# Changing an antibody Fv against a peptide synthetase carrier domain

The starting design was an antibody Fv modelled against two helical stretches and an adjoining loop of its target, the carrier domain of nonribosomal peptide synthetase 2 from Cochliobolus heterostrophus.

Target sequence: SKTESEVRNILAHISKTPTENISPLTSIYQLGLDSISAVQIASALRSQGYTIKATDVLKHTTCNDLAEHLDQIS

Starting design: VH: DVQLQESGPSLVKPSQTLSLTCSVTGDSITSGIWSWIRKFPGNRLEYMGFVDGSGETDYNPSLKSRISITRDTSKNQYYLDLNSVTTEDTATYYCANLRKAYWGQGTLVTVSA VL: DIVLTQSPATLSVTPGNSVSLSCRASQSVTQFLHWYQQKSHESPRLLIKYASTLQSGIPSRFSGSGSGTDFTLSINSVETEDFGMYFCQQSIQFPLTFGGGTKLEIK

Predicted structure:
């Protein structure tokens, strides 16, 4: 989905991982990211126009789960 | 349809606070990212900051502690305060929601003695 | 801050000809690069989002390409209504930043 693509590109940017190595089921933890990284992820998502907090990122740790949550709150 | 409308003074003296209001109709400011952006003479655009749907803010470091963005959800309005202005703050100020491609018409604020 | 450098600063064109405008980012913005048009006394108008997606209501003569650091806005067969300023804008990293603009003017 378009939202999944946004999430994948953000995760790739923050983790310095190529986008082709990130699947819909890849978790932030598999990318070596942690709860501090959730603040960075939330900040990047707010730059895209989403209202989201780091705590929401921590509840939805895979690319597709986070994208689904973002679609629900939009 | 959604409309964003800036309002406030067109002339502000140096060292004063520039205060603007964005009135939003047709959509609620309780969701999304609601921004202030300015365009200087010479066509340079600067992103100033936002308030989000939960009331959280973030500001361009270039404005340091001079900027404050607030909101009143009961009026569906959000606000810009820019302290200690100089002539370099003369610009056209826009309120905007970039993700939804909403822009106000812009208001020129001149800072002059 | 991510610096967006647009070139050329001014582009003179006869209506009917095609043009390309360049935007280069100081670091990768992935696909989070957007293009705006601004005519005199108007607000910016979103043309292209996410490097290549045409915004609803924008004529198909506008197109965008690129990824990472190098981006192009193309206007196929320029019309008289297309003259004005064009800005690129990145959204991968706060603060959001705009390019310095390209002025498209009649030759």
């Amino acid at each position: 989905s378009k939202t999944e693509s946004e999430v994948r590109n953000i995760l790739a940017h923050i983790s310095k991982t190529p986008t082709e190595n990130i699947s819909p089921l890849t978790s932030i933890y598999q990318l070596g990211l942690d709860s501090i990284s959730a603040v960075q992820i939330a900040s990047a998502l707010r730059s895209q126009g989403y209202t989201i907090k780091a705590t929401d990122v921590l509840k939805h740790t895979t690319c597709n789960d986070l994208a689904e949550h973002l679609d629900q709150i939009s | 349809d959604v409309q964003l409308q800036e309002s406030g003074p067109s002339l502000v003296k140096p060292s004063q606070t520039l205060s603007l209001t964005c009135s939003v109709t047709g959509d609620s400011i309780t969701s999304g990212i609601w921004s202030w952006i300015r365009k200087f003479p010479g066509n340079r655009l600067e992103y100033m900051g936002f308030v989000d749907g939960s009331g959280e803010t973030d500001y361009n470091p270039s404005l340091k502690s001079r900027i404050s963005i607030t909101r009143d959800t009961s009026k569906n309005q959000y606000y810009l305060d820019l302290n200690s202005v100089t002539t370099e703050d003369t610009a056209t100020y826009y309120c905007a929601n970039l993700r939804k491609a909403y822009w106000g018409q812009g208001t020129l604020v001149t800072v002059s003695a | 801050d991510i610096v967006l450098t647009q070139s050329p600063a001014t582009l003179s064109v006869t209506p009917g000809n095609s043009v390309s405008l360049s935007c280069r980012a100081s670091q990768s913005v992935t696909q989070f690069l957007h293009w705006y048009q601004q005519k005199s006394h108007e607000s910016p108008r979103l043309l292209i989002k996410y490097a290549s997606t045409l915004q609803s209501g924008i004529p198909s003569r506008f197109s965008g390409s690129g990824s990472g650091t190098d981006f192009t806005l193309s206007i196929n067969s320029v019309e008289t209504e297309d003259f004005g300023m064009y800005f690129c804008q990145q959204s991968i990293q706060f603060p959001l930043t705009f390019g310095g603009g390209t002025k498209l003017e009649i030759k």

Residues are numbered sequentially along each chain, not by an antibody scheme. The light chain covered the helices: light F32 lay against target E6, N9, I10 and Q48, while light S91 hydrogen-bonded to target Q48. The heavy chain met the target from R46 to T51, and heavy R99 also formed a salt bridge with target E6.

Each change was judged by how a structure prediction model rated the interface, so structures and outcomes alike were computed, not measured. The best design at each point is called the reference.

## Round 1: light T30H/S91L

Light T30H/S91L scored far below the starting design. Light T30 had rested on target N9, and light S91 had hydrogen-bonded to target Q48 through both backbone and side chain. The variant could not be placed reliably. Leucine adds bulk and lacks the hydroxyl, but either change could have been responsible.

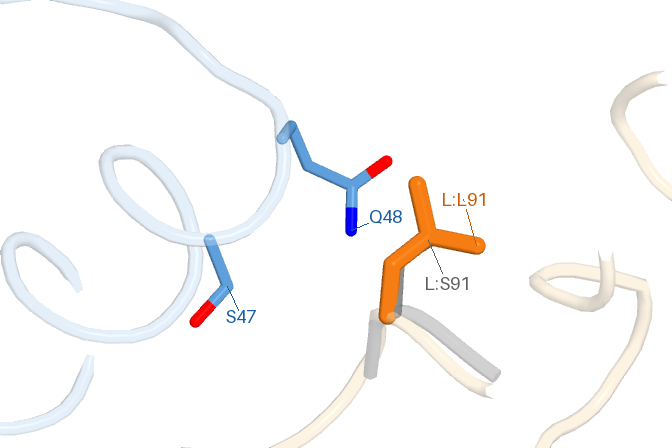
Light S91L is shown beside target S47 and Q48, with the old side chain gray, the new one orange and target residues blue. Each close-up shows one of several predicted models, with close polar atoms joined by dashes; a bond that most other predictions lack is treated as absent in the text.

## Round 2: light F32Q/S91Y

With light F32Q/S91Y, the Fv was expected to be a much weaker binder than the reference. No dependable pose emerged. The pair removed a ring that spanned both target helices and put a large one where serine had met target Q48, and these effects could not be separated.

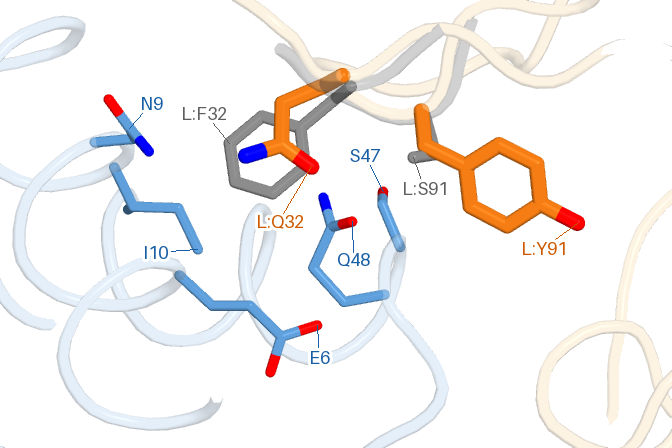
Light F32Q/S91Y is laid onto the earlier design's pose, among target E6, N9, I10, S47 and Q48.

## Round 3: light T30V

Light T30V scored above the reference and was carried forward. In CDR-L1, threonine had touched target N9, whereas valine reached target H13 as well. Valine keeps threonine's branched shape but replaces its hydroxyl with a methyl group, which probably improved packing against the helix in this design.

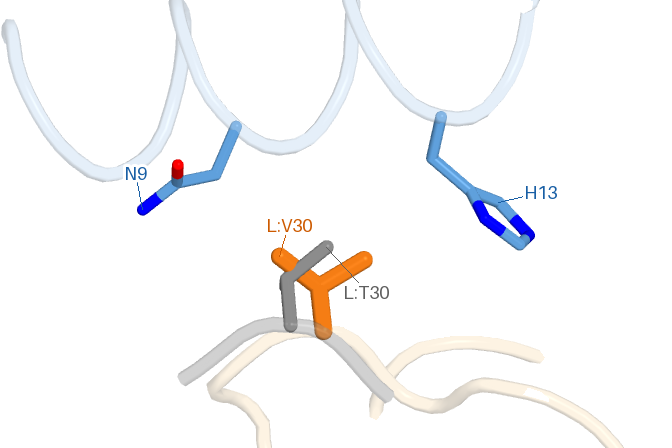
Light T30V is shown with target N9 and H13.

## Round 4: light V30Q

Light V30Q scored far below the new reference. Valine's contacts with target N9 and H13 gave way to an uncertain pose. The site may prefer a compact side chain to long, flexible glutamine.

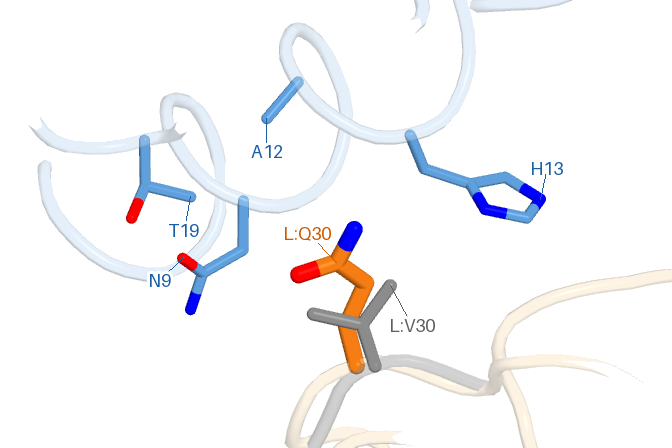
Light V30Q is shown near target N9, A12, H13 and T19.

## Round 5: light F94L

A stronger binder was expected from light F94L, which joined the reference. Phenylalanine in CDR-L3 had only grazed target S43 and S47, whereas leucine settled against S47. The backbones of light S91 and I92 gained hydrogen bonds to that same serine, and heavy D52 gained a salt bridge with target R46. The smaller side chain may have let both chains seat more closely.

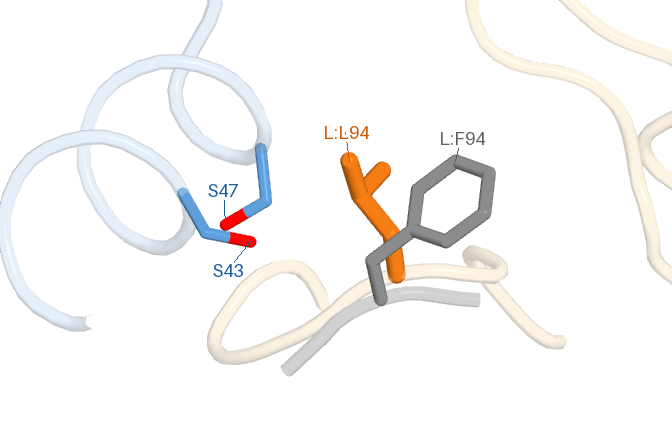
Light F94L is shown beside target S43 and S47.

## Round 6: light S28T/T53V

Light S28T/T53V scored about level with the reference and was not kept. Light residue 28 only brushed target H13 in either form, and light residue 53 had no consistent target contact before or after.

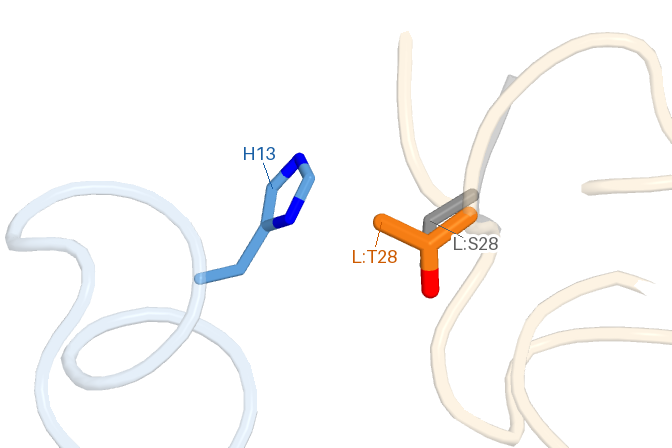
Light S28T is shown near target H13.

## Round 7: light S91I

On its own, light S91I scored far below the reference. Serine had hydrogen-bonded to target S47 and Q48 through its backbone and to Q48 through its hydroxyl. Isoleucine left the pose unresolved. Lost hydrogen bonding, crowding or both could explain this, and may also have contributed in rounds 1 and 2.

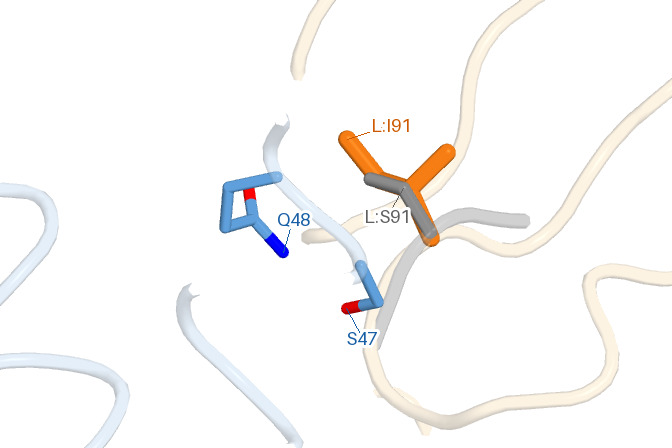
Light S91I is shown with target S47 and Q48.

## Round 8: light F32N

Light F32N was expected to make a much weaker binder. The ring had covered target E6, N9, I10 and Q48, and without it the model found no convincing placement. A small polar amide probably could not replace that broad packing surface, a reading consistent with glutamine in round 2.

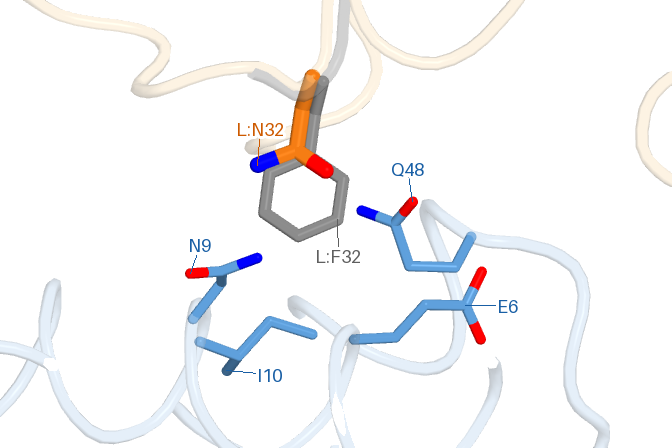
Light F32N is laid onto the earlier design's pose, beside target E6, N9, I10 and Q48.

## Round 9: heavy F50M

Heavy F50M made little difference to the prediction, so phenylalanine stayed. Both side chains leaned on target R46 from CDR-H2, suggesting that this contact did not require an aromatic ring.

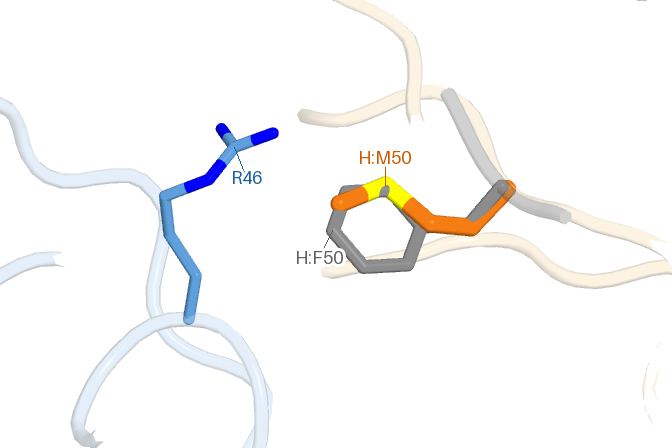
Heavy F50M is shown beside target R46.

## Round 10: light Q31P/I92L

Light Q31P/I92L scored far above the reference and replaced it. Light Q31 by then made only glancing contact with target N9, whereas proline packed against it. Leucine kept isoleucine's contact with target H13 but lost its backbone hydrogen bond to target S47. Nearby, light F32 gained contact with target H13, and light V30 exchanged its packing on target N9 and H13 for a backbone hydrogen bond to H13.

Proline restricts the backbone and may have steadied CDR-L1, while leucine's different branching may have eased the fit around the histidine. Neither change was tested alone, so the gain belonged to the pair.

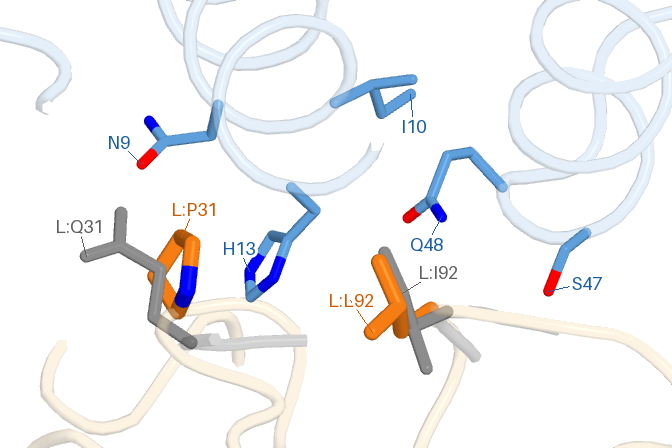
Light Q31P/I92L is shown among target N9, I10, H13, S47 and Q48.

## Round 11: light L96F

A much weaker binder was expected from light L96F. Leucine had sat against target S47, and phenylalanine yielded no trustworthy pose. The ring was plausibly too large for the space beside that serine.

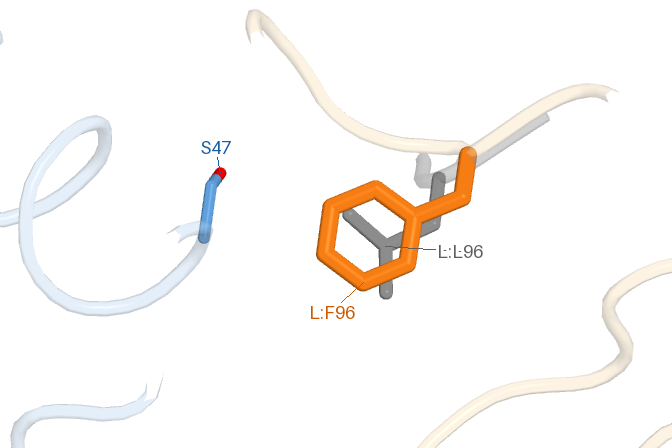
Light L96F is shown with target S47.

## Round 12: heavy I33A

Heavy I33A scored above the reference and was retained. Isoleucine in CDR-H1 had contacted target G49 and Y50, while alanine reached only G49. Heavy T57 gained a backbone hydrogen bond to target R46, but heavy G32 lost its own to target T51, and a salt bridge between heavy E56 and target K53 disappeared. Less bulk may have let the heavy chain settle differently, though the contacts alone did not explain the gain.

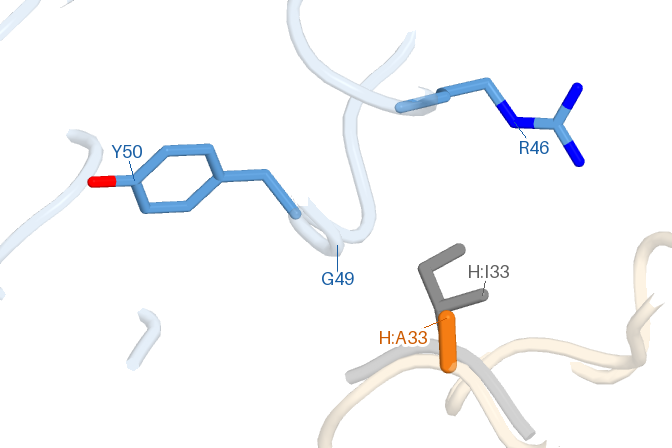
Heavy I33A is shown near target R46, G49 and Y50.

## Round 13: heavy S54D

Heavy S54D scored on a par with the reference and was set aside. Serine had scarcely reached target T51, whereas aspartate packed against it and formed a salt bridge with target K53. The cost of stripping water from the charges may have offset their attraction.

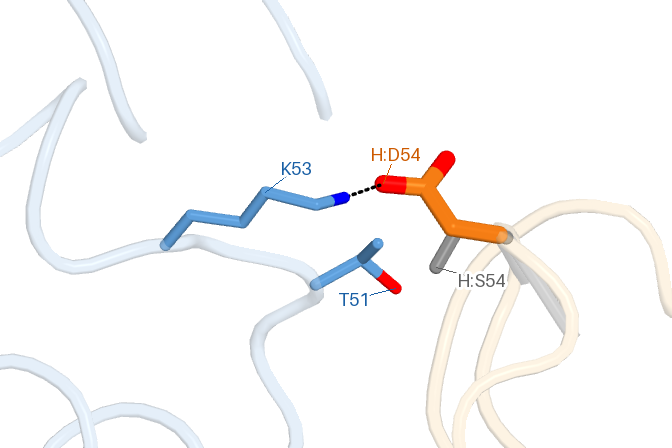
Heavy S54D is shown with target T51 and K53.

## Round 14: light S28T/Y50F

Predicted binding was essentially unchanged by light S28T/Y50F, and the reference stood. Threonine made fuller contact with target H13 than serine had. Phenylalanine in CDR-L2 kept tyrosine's packing against target E6 but lost the hydrogen bond. That bond seemed dispensable, unless the two changes cancelled out.

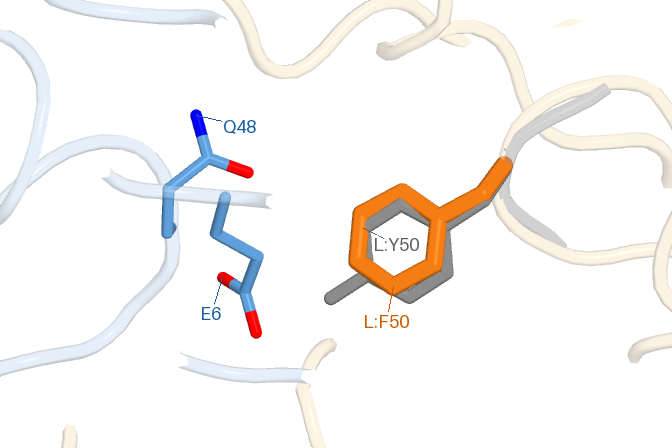
Light Y50F is shown beside target E6 and Q48.

## Round 15: heavy S54T/light Y50L

Heavy S54T/light Y50L scored much like the reference and was not adopted. Threonine packed more fully against target T51, although heavy G53 lost its backbone hydrogen bond there. Leucine gave up tyrosine's hydrogen bond and packing with target E6, merely skimming target K2 and E6. Barring compensation between the changes, even the ring appeared unnecessary.

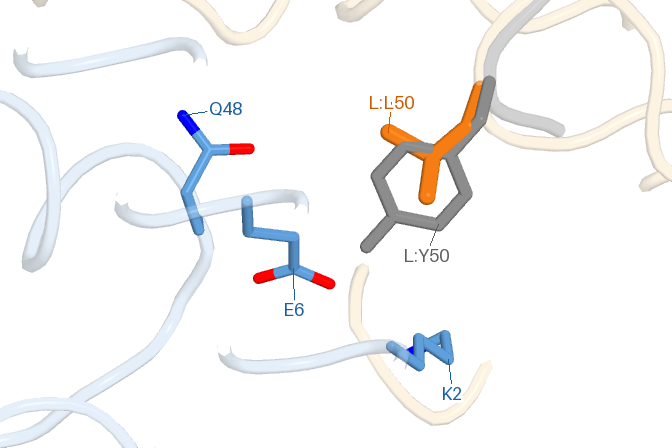
Light Y50L is shown near target K2, E6 and Q48.

## Round 16: light V30T

The reversion light V30T scored about the same as the reference, so valine remained. Both residues hydrogen-bonded to target H13 through the backbone. Valine's advantage in round 3 had probably depended on side-chain packing that disappeared in round 10.

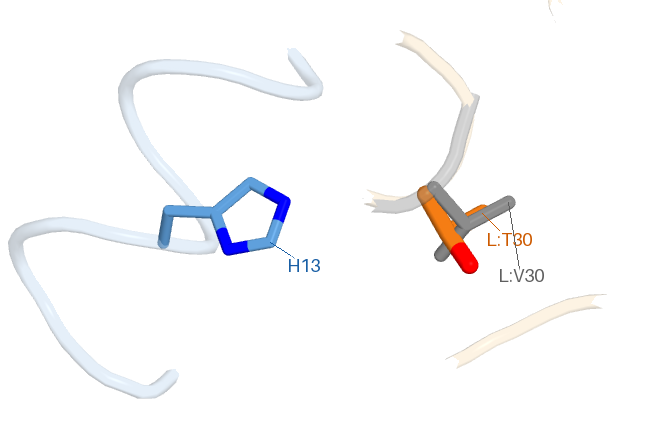
Light V30T is shown with target H13.

## The final design: heavy I33A and light T30V/Q31P/I92L/F94L

The best design was the reference established in round 12. It scored far above the starting design, and its interface was predicted with confidence.

Final design: VH: DVQLQESGPSLVKPSQTLSLTCSVTGDSITSGAWSWIRKFPGNRLEYMGFVDGSGETDYNPSLKSRISITRDTSKNQYYLDLNSVTTEDTATYYCANLRKAYWGQGTLVTVSA VL: DIVLTQSPATLSVTPGNSVSLSCRASQSVVPFLHWYQQKSHESPRLLIKYASTLQSGIPSRFSGSGSGTDFTLSINSVETEDFGMYFCQQSLQLPLTFGGGTKLEIK

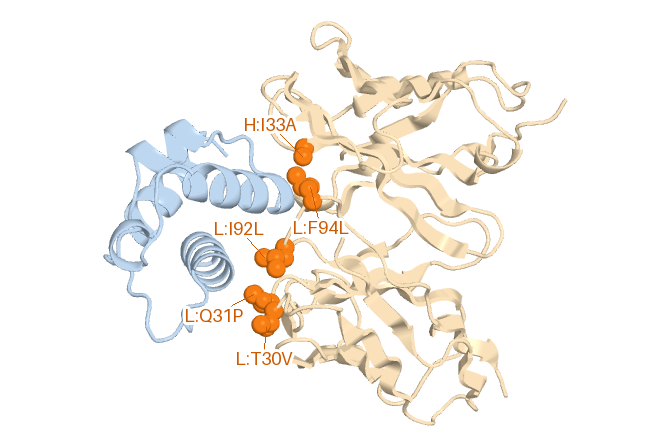
The whole final complex is shown with the target pale blue, the binder pale orange and the side chains that differ from the start as orange spheres.

## What this target wants from a binder

The predictions favored a broad aromatic side chain at light 32, spanning both target helices, and a small hydrogen-bonding serine at light 91, facing target Q48. Beside target S47, they preferred leucine to phenylalanine at both light 94 and light 96. Near target N9 and H13, they favored light P31 and L92 as a pair, with compact valine or threonine at light 30.

On the heavy chain, alanine was preferred to isoleucine at position 33, against target G49. Heavy R99 and D52 supplied modelled salt bridges to target E6 and R46 respectively, although neither was varied. Heavy 50 and 54 and light 28, 50 and 53 tolerated the changes tried, without gain.

The predictions argued against a small polar residue at light 32, a long side chain at light 30, and added bulk at light 91 or 96, where the binder met target S47 and Q48.